The target is the tRNA-binding domain of the phenylalanine--tRNA ligase beta subunit from Geobacter sulfurreducens.

Target sequence: GGGLDQVVVAVVEERRKHPNADKLSLCKVNNGREILDIVCGAQNFTAGDKVALAQIGAVLPGDFKIKRSKIRGEESCGMLCSERELGLSAESEGIMILPSDLPLGVPLF

Starting minibinder sequence: MSIKEKAEKRILEKFETMGESATYDELGLTGLQMIADALSETTDEEDKERLEELADEIRYEYMQ

Computed backbone of the complex, before any changes:
């Protein structure tokens, strides 16, 4: 349905510390078509991991619309999602790490 | 002080009252509720955008 088809397989190509927030990371995330600047607060991932990227325009459970945002001064062009954020679990720690053999840019749903 | 700075100050003061046992999720949910309450009382579009920025920051810092 609408909105969830904008949650796609992507790969983290770079992760570095956010200059203004100790818990946040600045990531370069490849969705198969372009490299996006994404801020992430999770700690459980590294460059090379495949992740669930909610692109701008995605609508997550709870009518949570993904937009271009500025997080502690750095722009984020989407969100790396946890199972909780995707409605797959009531609780989760960190973001989803996907099987490494999934093709980039394909919808998760 | 901007509406965002005022809201963040109130949220951080609230966090101080919640004690050492509060989890990051509990802090995040409390902060998001306080922002939701502020948004319900806010009509200026620029002010709403500043509060929504803060909600995003709370979500990323506490709930991921």
């Amino acid at each position: 349905g609408g909105g969830l088809d904008q949650v796609v397989v992507a790969v983290v190509e770079e992760r570095r510390k956010h200059p203004n927030a100790d818990k946040l990371s600045l990531c370069k995330v490849n969705n198969g078509r372009e490299i996006l600047d994404i801020v992430c607060g999770a700690q459980n991932f590294t460059a090379g991991d495949k992740v669930a990227l909610a692109q701008i325009g995605a609508v997550l459970p709870g009518d949570f619309k993904i937009k271009r945002s500025k997080i502690r001064g750095e722009e984020s062009c989407g969100m790396l999602c946890s199972e909780r954020e995707l409605g797959l679990s009531a609780e989760s720690e960190g973001i989803m790490i996907l099987p490494s053999d999934l093709p980039l840019g394909v919808p998760l749903f | 002080m901007s509406i965002k700075e005022k809201a963040e100050k109130r949220i951080l003061e609230k966090f101080e009252t919640m004690g050492e046992s509060a989890t990051y999720d509990e802090l995040g949910l409390t902060g998001l509720q306080m922002i939701a309450d502020a948004l319900s009382e806010t009509t200026d579009e620029e002010d709403k955008e500043r509060l929504e920025e803060l909600a995003d920051e709370i979500r990323y810092e506490y709930m991921q």

All structures and binding outcomes here are computed predictions, not measurements.

## Mutant 1: E57D

Q: Glu57, in the binder's third helix, touches target Ile71 and holds target Arg72 through packing, a salt bridge and a hydrogen bond to its backbone. Does E57D improve predicted binding?

A: Yes, and this becomes the best design so far. Asp57 keeps the Arg72 contacts but leaves Ile71, while binder Tyr60 loses its hydrogen bond to the backbone of target Gly78. The shorter acid may hold Arg72 with less flexibility to give up.

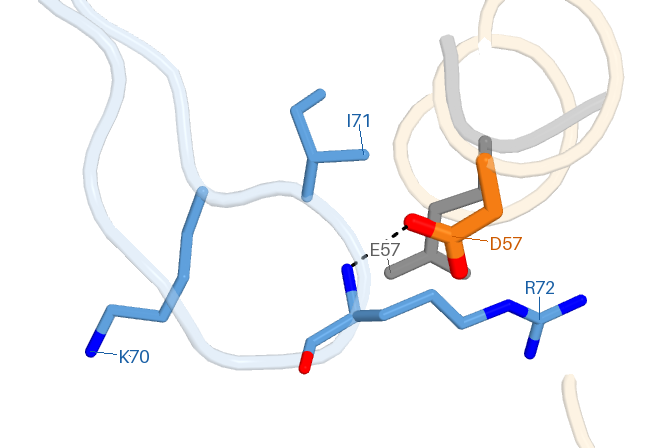
E57D near target Lys70, Ile71 and Arg72, with the old side chain gray, the new one orange and target residues blue. These views use one predicted model apiece and draw its polar contacts as dashes; only those that persist from model to model count as bonds in the text.

## Mutant 2: Q64M

Q: The binder's terminal Gln64 rests against target Gly41 and hydrogen-bonds to the target backbone at Gly41 and Leu80. Is modelled binding up, down or flat after Q64M?

A: Down. Met64 still touches Gly41, but the hydrogen bonds go with the amide, which probably explains the drop. Binder Lys4 also ends up near the like-charged target Arg72.

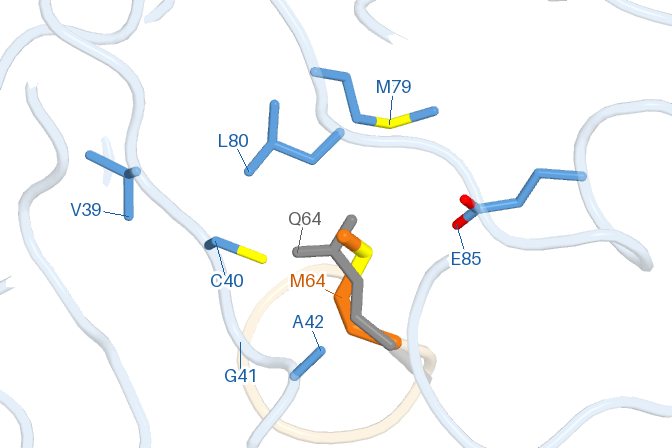
Q64M among target residues including Gly41, Ala42 and Leu80.

## Mutant 3: Y60N

Q: Tyr60, in the binder's third helix, nestles against target Val39, Ile71 and Met79. Is Y60N a good or bad idea for binding?

A: Bad, by prediction: binding drops sharply, and the binder cannot be placed reliably. Asparagine is probably too small and polar for this hydrophobic patch.

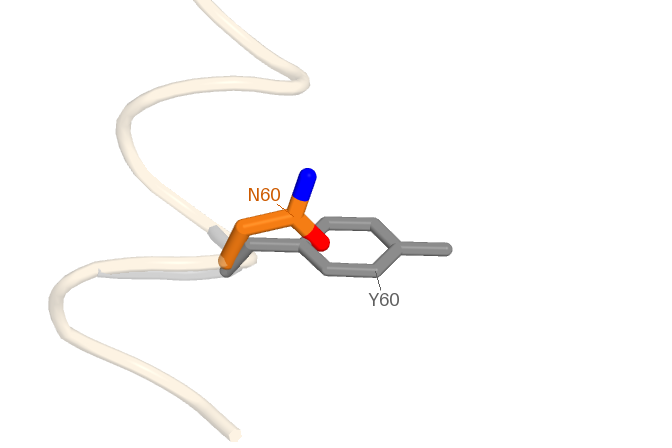
Y60N, with the previous binder overlaid on the new pose.

## Mutant 4: Y62F

Q: Tyr62, on the same binder helix, only grazes target Lys23. Does Y62F compromise binding?

A: Yes, predicted binding suffers. Phe62 makes no lasting target contact, and binder Asp56 loses its salt bridge to target Lys67. The contacts do not show why removing a hydroxyl has this effect.

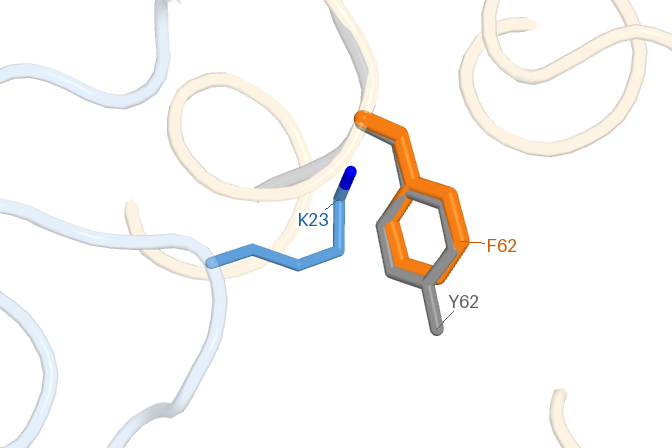
Y62F with target Lys23.

## Mutant 5: D57F

Q: Binder Asp57 engages both the charge and the backbone of target Arg72. Does D57F undermine what the best design so far does well?

A: Yes, computed binding is far weaker, with no dependable bound arrangement. A likely reason is that the bulky ring can supply neither the salt bridge nor the hydrogen bond.

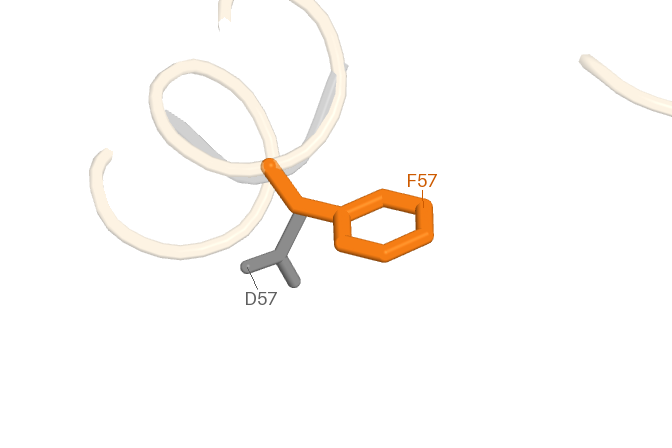
D57F, with the previous binder overlaid on the new pose.

## Mutant 6: Y60F

Q: Return to binder Tyr60, lying on target Val39, Ile71 and Met79. Is Y60F an improvement?

A: No, predicted binding is neither better nor worse, so tyrosine stays. Phe60 covers the same patch, suggesting that the ring matters more than the hydroxyl. Elsewhere, binder Asp25 gains a hydrogen bond to target Ser92, and binder Lys4 approaches target Arg72.

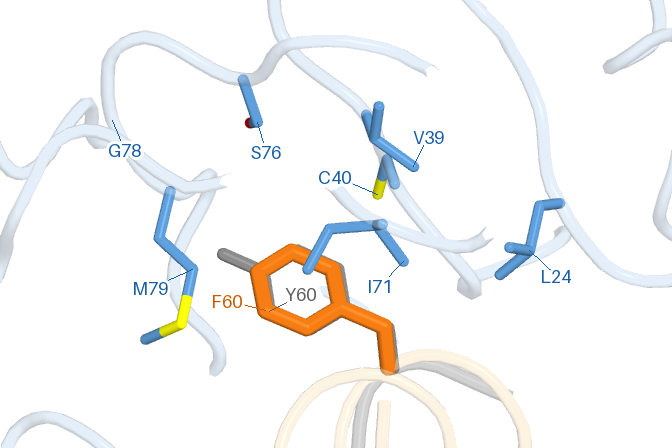
Y60F among target residues including Val39, Ile71 and Met79.

## Mutant 7: D25R

Q: Asp25, in the binder's second helix, forms a salt bridge with target Arg84. Up, down or flat: where does predicted binding go after D25R?

A: Flat, and the swap is not kept. Arg25 lies against Arg84 despite their like charges, and binder Lys4 nears target Arg72. New hydrogen bonds may compensate, joining binder Tyr60 to the target's Gly78 backbone and the binder's Glu61 backbone to target Lys23.

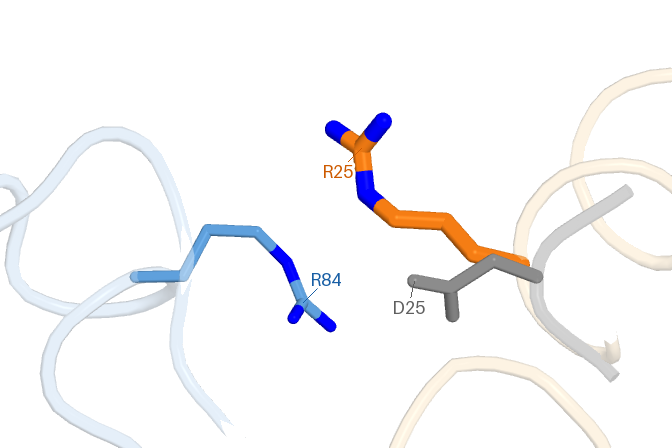
D25R with target Arg84.

## Mutant 8: E61V

Q: Glu61, in the binder's third helix, leans on target Leu24 and Arg72 and forms a salt bridge with the latter. Is E61V a good or bad idea?

A: Bad; expected affinity falls steeply, and the pose becomes uncertain. Valine presumably lacks the reach and charge to engage Arg72.

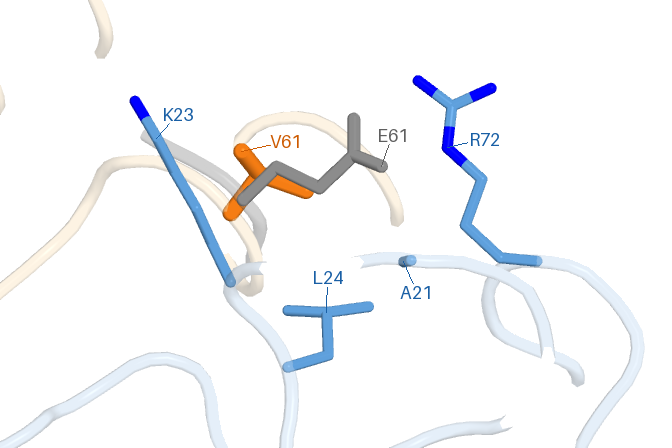
E61V with target Ala21, Lys23, Leu24 and Arg72.

## Mutant 9: E61Q

Q: Glutamine keeps roughly the shape with which binder Glu61 meets target Leu24 and Arg72. Does E61Q compromise binding?

A: Yes, modelled binding is severely compromised, again without a trustworthy pose. Since size hardly changes, the negative charge looks like the essential feature.

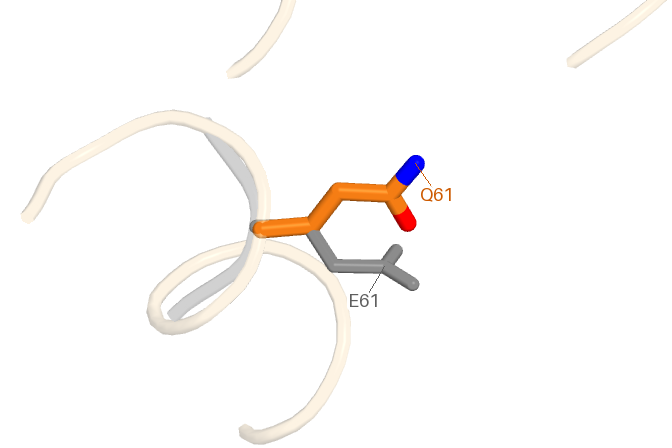
E61Q, with the previous binder overlaid on the new pose.

## Mutant 10: D57Y

Q: D57Y puts a hydroxyl-bearing ring where binder Asp57 pairs with target Arg72. Does it undermine the best design so far?

A: Yes, predicted binding is much worse, and no convincing complex emerges. As with phenylalanine, added bulk and lost charge are plausible causes.

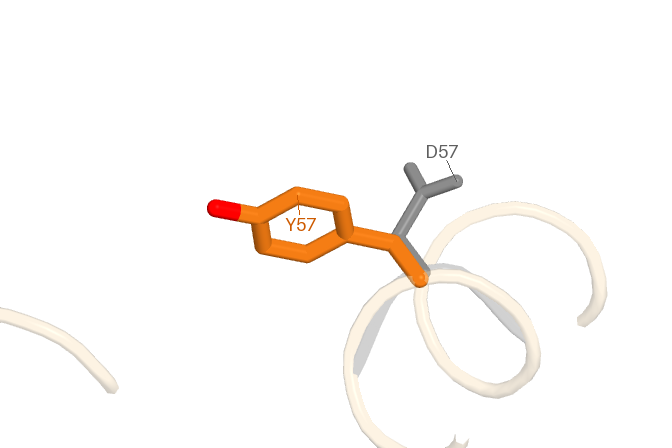
D57Y, with the previous binder overlaid on the new pose.

## Mutant 11: Y24D

Q: Tyr24, in the binder's second helix, lies against target Lys23. Does Y24D represent an improvement?

A: No, it is a large predicted regression that leaves the binder's placement in doubt. An acid could pair with lysine, but this one adjoins binder Asp25, so the swap may crowd negative charge while removing a packing surface.

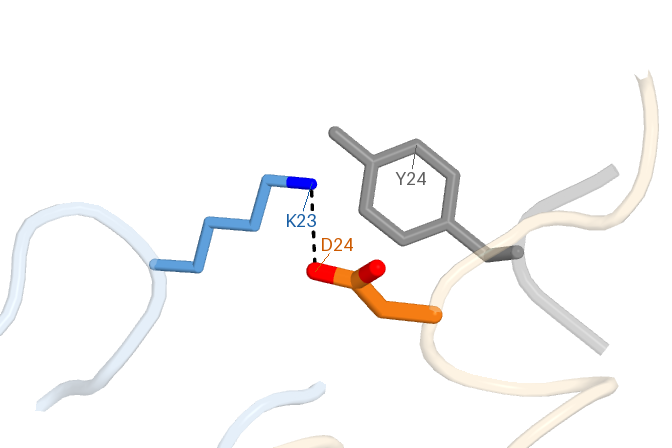
Y24D with target Lys23.

## Mutant 12: L54E

Q: Leu54, in the binder's third helix, just brushes target Arg72. Is computed binding up, down or flat after L54E?

A: Far down, with no reliable docking. So faint a contact does not explain the loss; perhaps the leucine supports the binder's own fold.

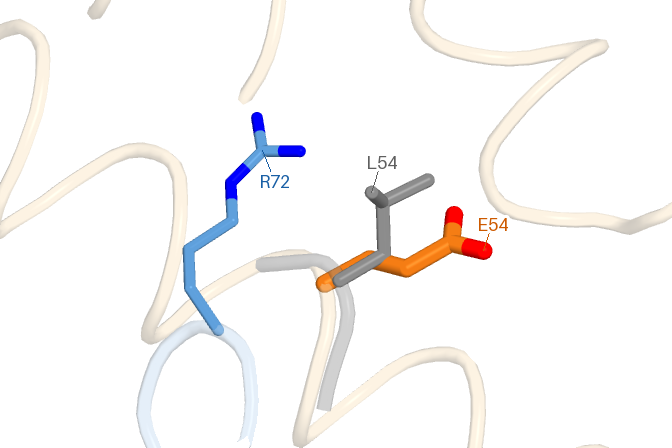
L54E with target Arg72.

## Mutant 13: D25Y

Q: Consider again binder Asp25 and its salt bridge to target Arg84. Is D25Y a good or bad idea?

A: Modestly good: predicted affinity rises slightly, making this the best design so far. Tyr25 lies against Arg84, although the backbone of binder Met63 loses its hydrogen bond to that residue. A broad ring may suit arginine's flat charged group.

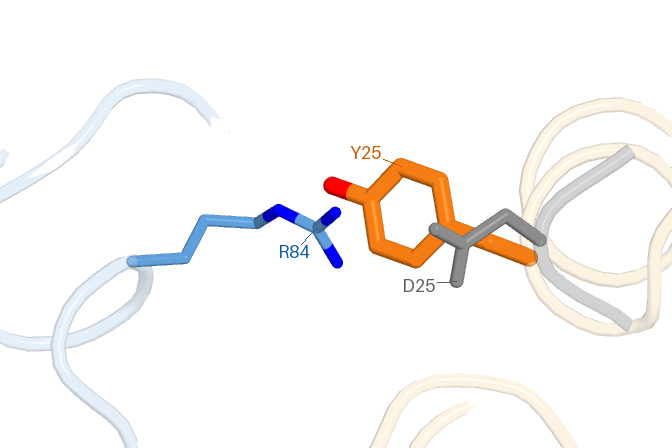
D25Y with target Arg84.

## Mutant 14: Y25E

Q: Binder Tyr25 now rests on target Arg84. Does Y25E compromise binding?

A: No, modelled binding is about the same, and Tyr25 stays. Glu25 scarcely meets Arg84. The hydrogen bond from binder Met63 to Arg84 returns while the salt bridge from binder Asp56 to target Lys67 goes, and these changes may cancel.

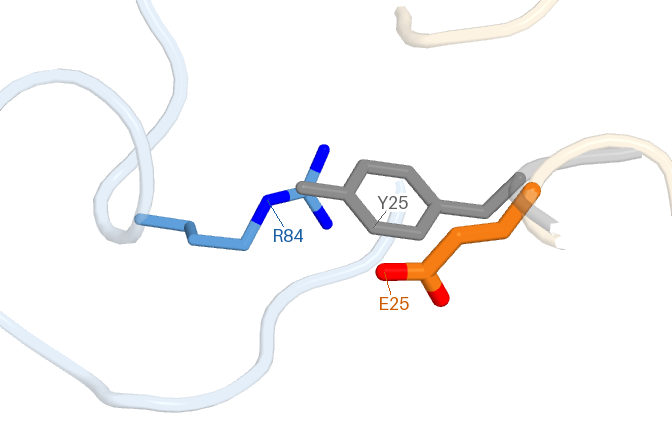
Y25E with target Arg84.

## Mutant 15: E8D

Q: Glu8, in the binder's first helix, makes a salt bridge with target Arg72. Does E8D undermine the best design so far?

A: No, it keeps pace in the prediction, but is not carried forward. Asp8 retains the salt bridge, so either acid seems able to reach.

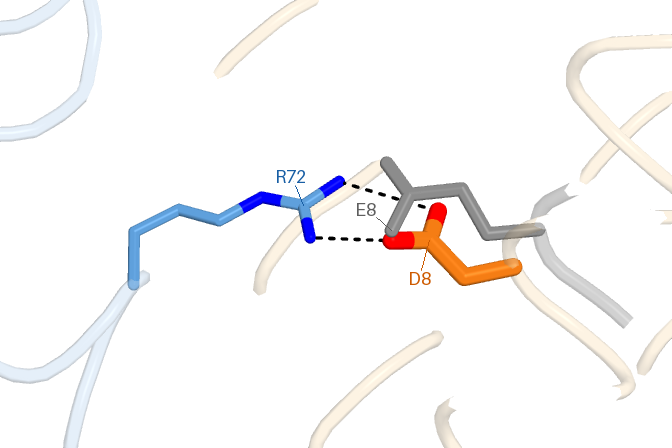
E8D with target Arg72.

## Mutant 16: Y24D

Q: Binder Tyr24 still touches target Lys23, but its neighbor in the binder is now Tyr25. Does Y24D improve binding in this setting?

A: Yes, a slight improvement is predicted, and the swap is kept. Asp24 forms a salt bridge with Lys23. Only position 25 differs from mutant 11, so Tyr25 may accommodate the acid by supplying packing or removing an adjacent negative charge.

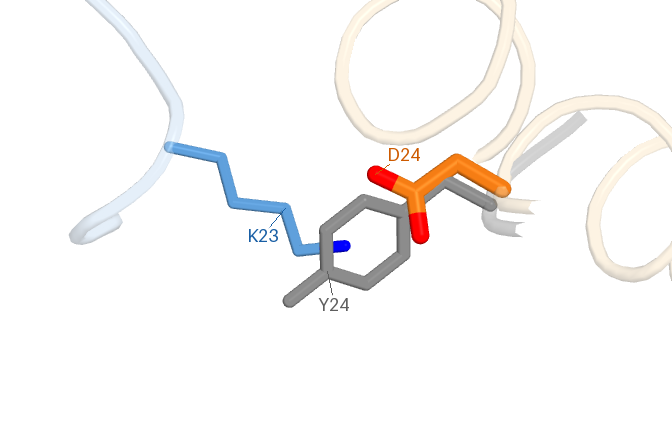
Y24D with target Lys23.

## Mutant 17: E8D

Q: With Asp24 now in the binder, its Glu8 still pairs with target Arg72. Is predicted binding up, down or flat after E8D?

A: Slightly up, and the swap is kept. Asp8 makes the same salt bridge, so the contacts do not explain why a previously neutral swap now helps.

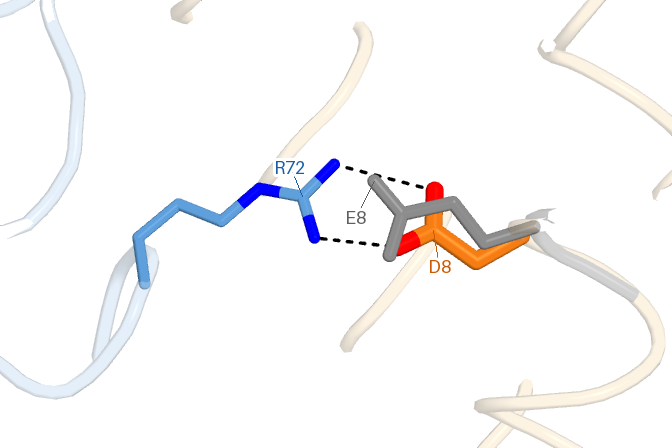
E8D with target Arg72.

## What the predictions favor

The best design overall is mutant 17, carrying E8D, Y24D, D25Y and E57D. It is predicted to bind far better than the start, with a confidently modelled interface.

Final sequence: MSIKEKADKRILEKFETMGESATDYELGLTGLQMIADALSETTDEEDKERLEELADDIRYEYMQ

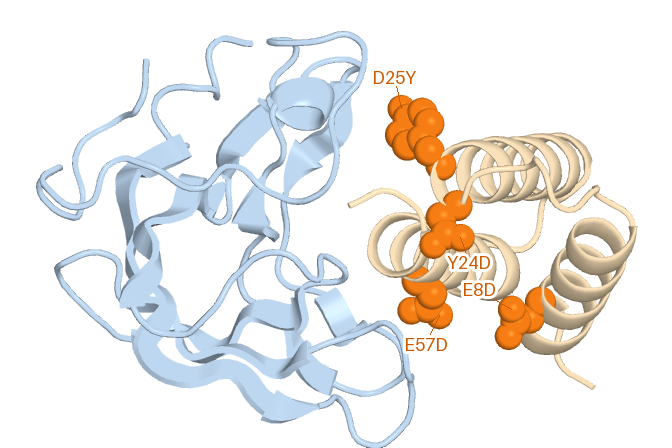
The final complex, with the target pale blue, the binder pale orange and side chains that differ from the start as orange spheres.

The predictions favor acids around target Arg72: aspartate at binder position 57, glutamate at 61, and either at 8, where aspartate has at most a slight edge. They also favor an aromatic ring at binder position 60, tyrosine or phenylalanine, over target Val39, Ile71 and Met79.

Around this core, binder Gln64 bonds to the target backbone and fares better than methionine, while binder Tyr62 meets target Lys23 and fares better than phenylalanine. Binder Asp56 pairs with target Lys67 and binder Arg59 rests on target Phe64, though neither is varied here.

Binder position 25 tolerates either charge beside Tyr24, with tyrosine slightly ahead of aspartate. Aspartate at 24 is favored next to Tyr25 and strongly disfavored next to Asp25. Besides that pair of acids, the binder changes with the largest predicted costs are aromatic rings at 57, a small polar residue at 60, loss of charge at 61, and glutamate in place of Leu54.